The target was the bacterial flagellar secretion chaperone FliS.

Target sequence: MSTNKFINAYKNANREAVAESEDPQALIMVLLDELLRAMRAYVTIVEKQDDAKARKNDNLTRSLTIIYGLQSCLNFEEGGEIAENLFKLYEYSRIQLLNASATGETVGMNAAIQAISDIREAWSMMNLDVQEQSVG

Starting minibinder sequence: MTLKELLKSGSPEFFEMLRYSISEEMVEILRALYEFLNEEDGGDFSVFESGEVNDEDVRQKFLEFAAEKLQ

A model of the two together, with the target as the first chain:
């Protein structure tokens, strides 16, 4: 009996009202922020040889899950080369997560984190482009 | 061309294509995922008793999650 279940049902109704904005940009950016947080937390735990195995596995799984979500929503027909490049960057990040998990070596995670950061930066700059008439 | 190089170009076409890169039909999956990840015990999606994360298992759980949201 988690109170979280009742709260989430209520939040879902409210988010349907918020989804009225129909702006995937904000959703993409919060998912990218959480992905970056989870990837960085994973790297920190591994590099410091922390005994937080459950936290390590939670962050790894969370990262993989977010990557699968982001890849699954790519529109290759309309997004063309951009969608293809995004898929490749997400896939590169997934491969680096798996390599770090298998080997304990995190050097590839730095490049993956940078790739995700670049994607987040691109989305953040879209707001300025969409609102040409106002200060950003 | 890399995403970074495209971003540096700063062209309106790049941002338009970035917007088009997301399937609006699939945004419901992303919204549901965000809500799931923000649950109080958001680690339950991926409970692993062995201490190892299995990528294929994560993929299958995500696919089941996504299929439920697309019905």
């Amino acid at each position: 009996m988690s109170t979280n279940k009742f709260i989430n049902a209520y939040k879902n109704a409210n988010r349907e009202a918020v989804a009225e904005s129909e702006d995937p940009q904000a959703l993409i950016m919060v998912l990218l922020d959480e992905l970056l947080r989870a990837m960085r937390a994973y790297v920190t735990i591994v590099e410091k040889q922390d005994d937080a195995k459950a936290r390590k596995n939670d962050n790894l799984t969370r990262s993989l899950t977010i990557i699968y979500g982001l890849q699954s929503c790519l529109n290759f027909e309309e997004g063309g080369e951009i969608a293809e490049n995004l898929f490749k960057l997400y896939e590169y990040s997934r491969i680096q997560l798996l390599n770090a998990s298998a080997t304990g070596e995190t050097v590839g995670m730095n490049a993956a984190i940078q790739a995700i950061s670049d994607i987040r930066e691109a989305w953040s700059m879209m707001n300025l482009d969409v609102q040409e008439q106002s200060v950003g | 061309m890399t995403l970074k190089e495209l971003l540096k170009s700063g062209s309106p076409e790049f941002f338009e294509m970035l917007r088009y890169s997301i399937s609006e039909e699939m945004v419901e999956i992303l919204r549901a995922l965000y809500e799931f990840l923000n649950e109080e015990d958001g680690g339950d999606f991926s409970v692993f008793e062995s201490g190892e994360v299995n990528d294929e298992d994560v993929r299958q759980k995500f696919l089941e999650f996504a299929a439920e949201k697309l019905q």

All structures and binding outcomes here were predicted by computer, and none was measured.

The first round made the substitution p.Leu30Tyr, and by the model's reckoning the variant bound more weakly than the starting design. Leu30, in the binder's third helix, had nestled against the target's Leu27, Leu31, Gly69, Leu70 and Cys73. Tyrosine reached Ile28 but left Gly69, and its bulk and polar hydroxyl probably suited this greasy site less well. Leucine stayed.

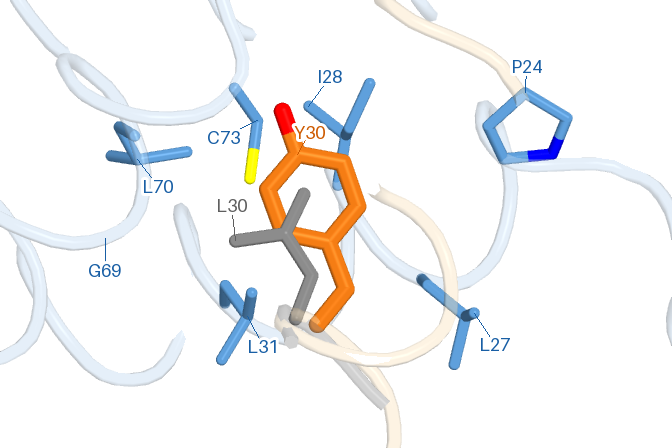
Close-up of p.Leu30Tyr near the target's Leu27, Ile28, Leu31 and Gly69, with the old side chain gray, the new one orange and target residues blue. These views use one predicted model apiece and draw its polar contacts as dashes; the text follows the consensus of the predictions, so the two can differ.

In simulations of the complex, a variant carrying p.Leu18Asp, p.Ser46Asn and p.Val53Asp bound far less favorably than the starting design. It found no reliable pose, so only the old contacts offered clues. Leu18, in the binder's second helix, had lain against the target's Ala122, Trp123 and Met126. Of the two loop residues, Val53 had met the target's Asn57 and Leu60, while Ser46 was peripheral. Putting carboxylates against nonpolar surfaces was plausibly the trouble.

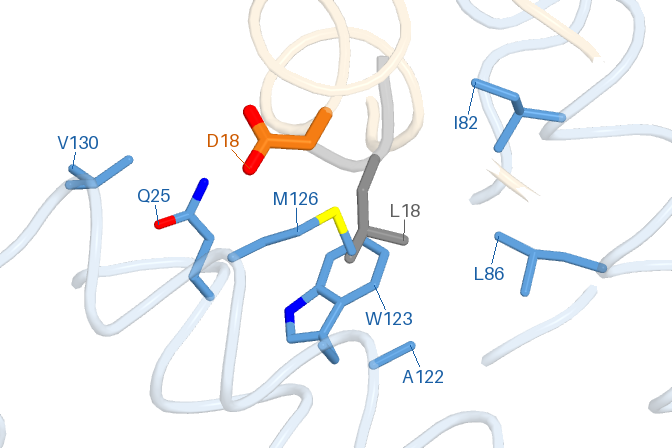
Close-up of p.Leu18Asp with the target's Ile82, Ala122, Trp123 and Met126.

Next came p.Ile22Val, p.Ser23Asn and p.Ser46Leu, giving a binder predicted to be tighter than the starting design. In the loop after the second helix, Val22 kept the target's Ile28 and Trp123 and added Pro24. Asn23 preserved the main-chain hydrogen bond to the target's Cys73 while also resting against Cys73 and Asn75. Leu46 only grazed the target, although nearby Asp44 gained a salt bridge to the target's Arg62. A snugger fit of either loop could have helped, and all three substitutions were carried forward.

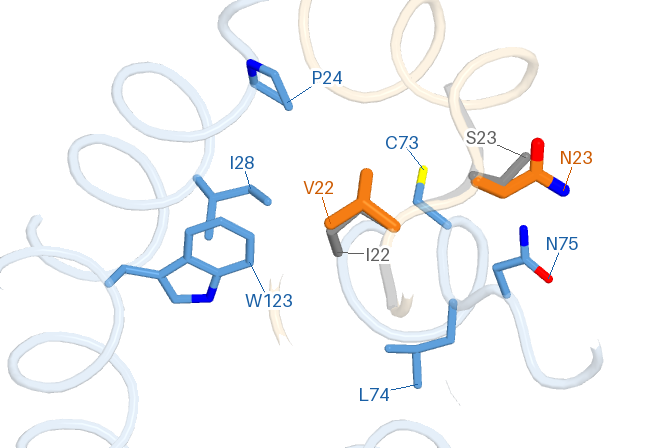
Close-up of p.Ile22Val and p.Ser23Asn with the target's Pro24, Ile28, Cys73, Asn75 and Trp123.

With p.Leu6Lys, p.Leu18Tyr and p.Arg19Ile, predicted binding went down relative to the best design so far. Lys6, in the first helix, traded packing on the target's Ile82 for a salt bridge to Glu81. Tyr18 gained the target's Ile82 and Leu86 but lost Ala122, and Ile19 gave up arginine's contact with the target's Met126. The new charge pair may not have repaid the lost packing, and the set was dropped.

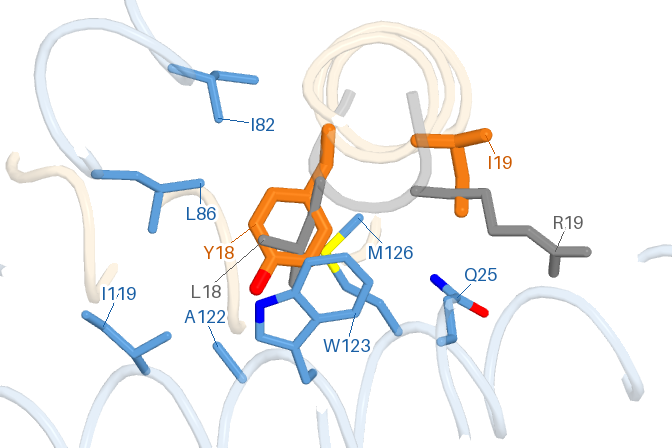
Close-up of p.Leu18Tyr and p.Arg19Ile with the target's Ile82, Leu86, Ala122, Trp123 and Met126.

When the binder underwent p.Leu6Tyr alone, its complex was expected to form more readily than that of the best design so far. Like leucine, tyrosine covered the target's Ile82, but it also lay against Glu81 and hydrogen-bonded to it. A ring tipped with a hydroxyl apparently served both neighbors, where lysine had served only the acid. Tyr6 was kept.

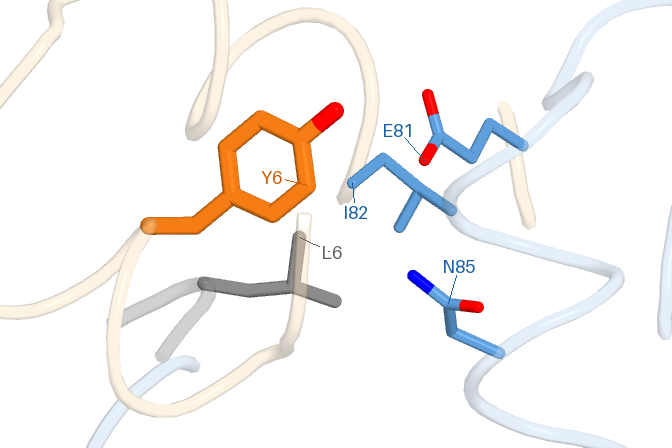
Close-up of p.Leu6Tyr with the target's Glu81, Ile82 and Asn85.

The model judged the combination of p.Glu24Ala, p.Ile29Asp and p.Phe62Trp a much weaker binder than the best design so far. Positions 24 and 29, in the third helix, had only brushed the target. Phe62, in the fourth, had lain across the target's Tyr68, Gly69 and Ser72; tryptophan lost Ser72, and the binder's Asn23 lost its packing too. The larger ring or the new charge beside the target's Cys73 may have disturbed this region.

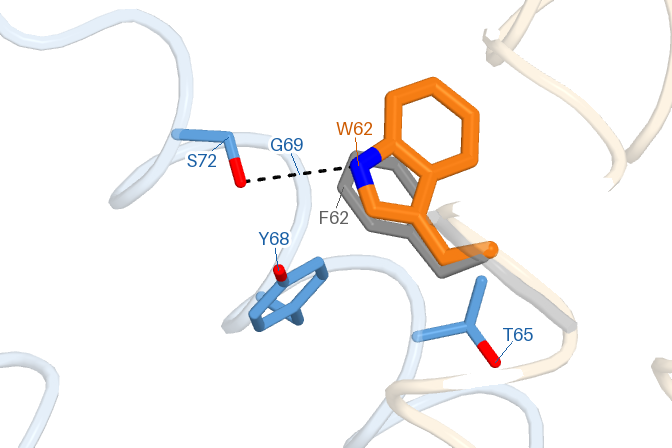
Close-up of p.Phe62Trp with the target's Thr65, Tyr68, Gly69 and Ser72.

The simulated complex was also far less favorable with p.Glu35Gln, p.Glu39Asp and p.Val58Asp than with the best design so far. Positions 35 and 39 had contributed little directly, but Val58, in the fourth helix, had sat against the target's Thr61 and Tyr68. Aspartate made no lasting contact, perhaps because it preferred water to that surface, and the binder's hold on the target's Arg62 loosened.

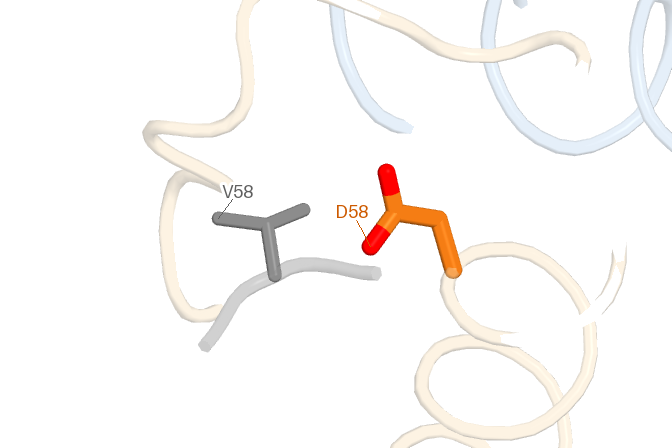
Close-up of p.Val58Asp, with the old binder superposed on the new pose and no target residue near enough to draw.

The following round evaluated p.Tyr20Ile, p.Glu24Arg and p.Arg31Pro, and the modelled binder was far looser than the best design so far. Ile20 still met the target's Glu78, and Arg24 lost only a glancing contact. Arg31 had hydrogen-bonded to the target's backbone at Ala19 and Ser21, whereas proline merely touched Leu27. Proline also tends to distort helices, making it the likeliest suspect.

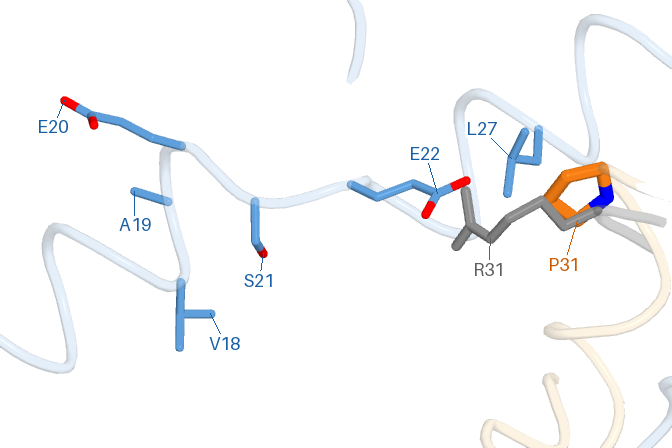
Close-up of p.Arg31Pro with the target's Ala19, Ser21 and Leu27.

For p.Arg19Tyr, p.Phe48His and p.Arg59Gln, computed binding fell below that of the best design so far. Tyr19 added the target's Pro24 and Gln131 to its contact with Met126, and Gln59 stayed on the target's Tyr68. In the long loop, however, His48 lost the packing and backbone hydrogen bond that phenylalanine had made with the target's Asn57, which may have outweighed the gains.

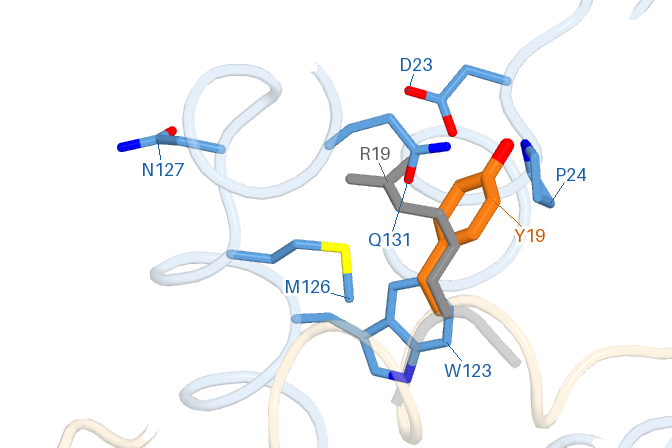
Close-up of p.Arg19Tyr with the target's Pro24, Met126 and Gln131.

Given p.Val22Lys, p.Val53Thr and p.Arg59Tyr, the complex was predicted to form much less readily than with the best design so far. No dependable pose emerged to show why. Lysine brought a charge to where Val22 had met the target's Pro24, Ile28 and Trp123, threonine put a hydroxyl near the target's Leu60, and tyrosine replaced the arginine lying on its Tyr68. Both rounds that made position 53 polar lost the pose, though each included other suspects.

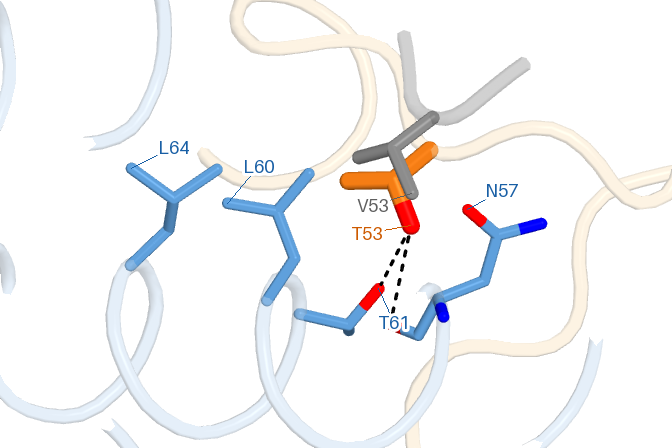
Close-up of p.Val53Thr with the target's Asn57, Leu60, Thr61 and Leu64.

By the model's estimate, p.Leu7Ile, p.Ser11Thr and p.Phe15Tyr together made a stronger binder than the best design so far. In the first helix, Ile7 shifted from the target's Ala122 and Met125 to Asp118 and Ile119. In the second, Tyr15 picked up Ala122 while retaining Met125 and Met126. Position 11, in the intervening loop, stayed clear of the target. The two helices seemed to share this surface more effectively, and all three substitutions were retained.

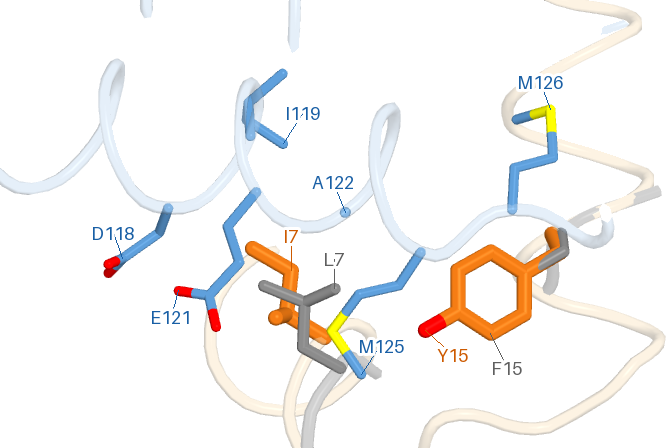
Close-up of p.Phe15Tyr and p.Leu7Ile with the target's Asp118, Ile119, Ala122, Met125 and Met126.

In simulation, a variant with p.Met1Arg, p.Tyr20Ala and p.Met26Lys bound about as favorably as the best design so far. The N-terminal hydrogen bonds to the target's Glu81 and Asn85 used the binder's backbone and survived, and even alanine at position 20 reached the target's Glu78. Lys26, in the third helix, kept methionine's contact with the target's Cys73 and added a hydrogen bond to the Ser72 backbone. These positions appeared tolerant, but the set was not adopted.

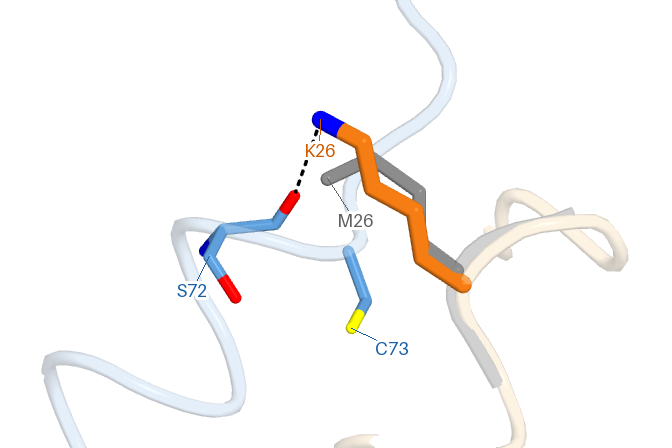
Close-up of p.Met26Lys with the target's Ser72 and Cys73.

Then p.Met17Glu, p.Ile29Val and p.Asp44Glu were evaluated, yielding a looser predicted binder than the best design so far. Met17, in the second helix, had rested on the target's Glu81 and Ile82; glutamate kept only Ile82, possibly repelled by the neighboring acid. Val29 lost a marginal contact, and Glu44 remained near the like charge of the target's Asp58. The binder's N-terminal hydrogen bonds also disappeared.

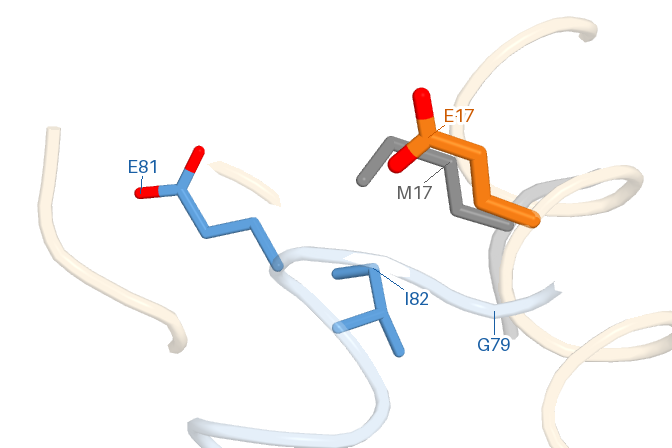
Close-up of p.Met17Glu with the target's Gly79, Glu81 and Ile82.

With p.Tyr15Leu, p.Arg31Asp and p.Tyr34Met, modelled binding dropped far below that of the best design so far. Leu15 no longer reached the target's Ala122, and Asp31 lost arginine's hydrogen bond to the target's backbone, by then at Val18. Tyr34, in the third helix, had spanned the target's Arg15, Val18, Leu27 and Val30, but methionine held only Leu27 and Val30. Each substitution gave something up, so the cost may have been shared.

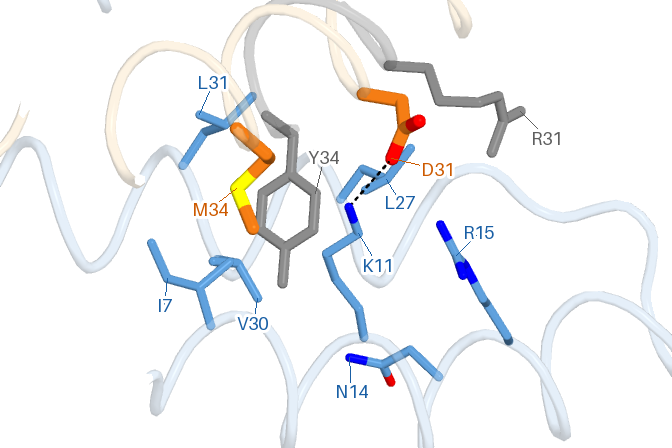
Close-up of p.Tyr34Met and p.Arg31Asp with the target's Arg15, Leu27 and Val30.

After p.Asn23Tyr, p.Tyr34Phe and p.Val58Ile, the complex was expected to form far less readily than with the best design so far. Tyr23 kept its main-chain bond to the target's Cys73 but shifted its packing from Cys73 to Leu74. Phe34 kept tyrosine's partners and added the target's Leu31, while Ile58 added the target's Leu64. The binder's long loop lost contacts with the target's Thr65 and Asn57, but the contacts did not readily explain so large a decline.

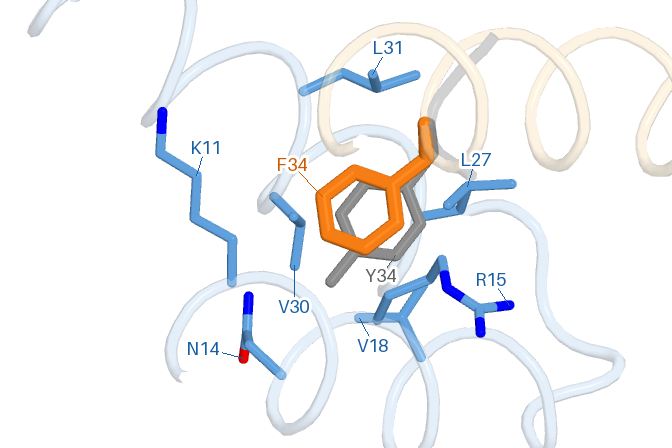
Close-up of p.Tyr34Phe with the target's Arg15, Val18, Leu27, Val30 and Leu31.

The model rated a variant with p.Leu18Gly, p.Tyr34Phe and p.Asn38Gln a far weaker binder than the best design so far. Glycine scarcely reached the target's Ile82, Trp123 and Met126, which leucine had covered, and it probably destabilized the second helix as well. Phe34 this time lost the target's Arg15, which Gln38 only skimmed, as asparagine had. The hydrogen bond from the binder's Tyr6 to the target's Glu81 was also lost.

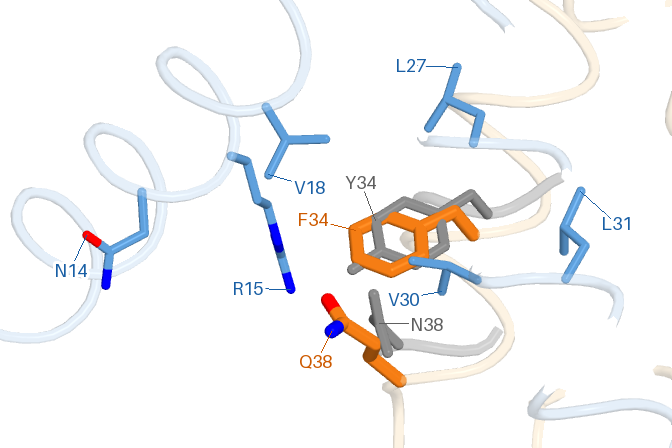
Close-up of p.Tyr34Phe and p.Asn38Gln with the target's Arg15, Val18, Leu27 and Val30.

With p.Glu35Leu alone, the simulated complex was about as favorable as that of the best design so far. Leucine, in the third helix, leaned on the target's Arg15, where glutamate had made no persistent contact. This peripheral packing apparently counted for little, and Glu35 stayed.

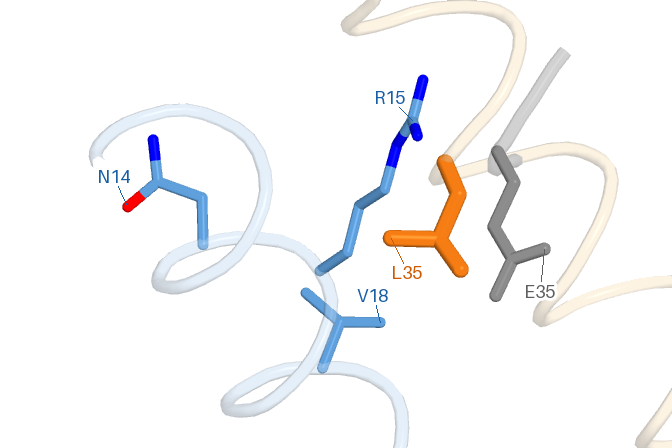
Close-up of p.Glu35Leu with the target's Asn14, Arg15 and Val18.

A round combining p.Ile7Phe, p.Met26His and p.Phe45His gave a much looser predicted binder than the best design so far. Phe7 kept the target's Ile119 and swapped Asp118 for Leu86 and Leu89, perhaps displacing the binder's N-terminus, whose hydrogen bonds vanished. His26 made the same contacts that lysine had made without apparent harm. His45, in the long loop, lost phenylalanine's packing on the target's Thr65. Positions 7 and 45 were therefore the likelier causes.

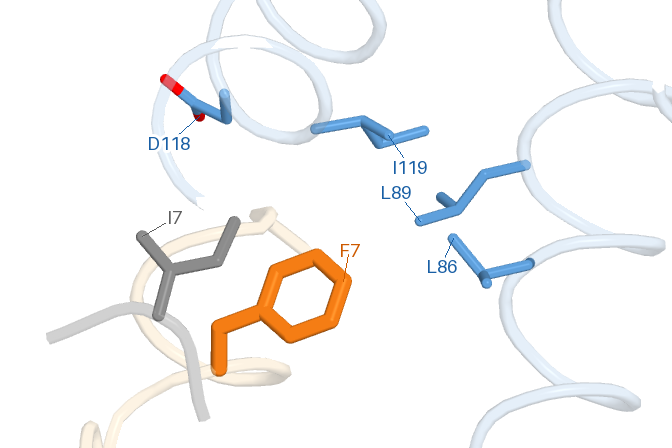
Close-up of p.Ile7Phe with the target's Leu86, Leu89, Asp118 and Ile119.

The best design overall carried p.Leu6Tyr, p.Leu7Ile, p.Ser11Thr, p.Phe15Tyr, p.Ile22Val, p.Ser23Asn and p.Ser46Leu. It was predicted to bind far better than the starting design, with a confidently modelled interface.

Final sequence: MTLKEYIKSGTPEFYEMLRYSVNEEMVEILRALYEFLNEEDGGDFLVFESGEVNDEDVRQKFLEFAAEKLQ

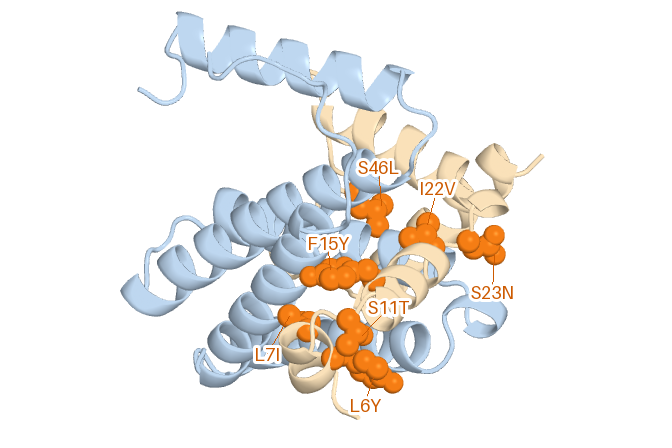
The whole final complex, with the target pale blue, the binder pale orange and side chains that differ from the start shown as orange spheres.

The predictions favored closely fitted nonpolar side chains on the target's hydrophobic patches. In the binder, that meant Leu18 against the target's Ile82, Trp123 and Met126, Val22 against its Pro24 and Ile28, and Leu30 against its Leu27 and Leu31. The binder's Ile7, Met17, Phe45, Phe48, Val53, Val58 and Phe62 also appeared worth keeping. Tyrosine suited binder positions 6, 15 and 34, where nonpolar surface bordered more polar surroundings. Favored polar links ran from the binder's Tyr6 to the target's Glu81, from Arg31 to the target's backbone, and from the main chain of Ser21 and Asn23 to the target's Asn75 and Cys73. The binder's Asp55, never varied, paired with the target's Arg94 and Tyr68.

The predictions disfavored charged or polar replacements at the nonpolar anchors, extra bulk at binder positions 7, 18, 30 and 62, and proline or glycine within the contacting helices. Binder positions 1, 20, 26 and 35 accepted some changes without gain. Only the substitutions at positions 6, 30 and 35 were tested singly, so the other preferences remained inferences from combined changes.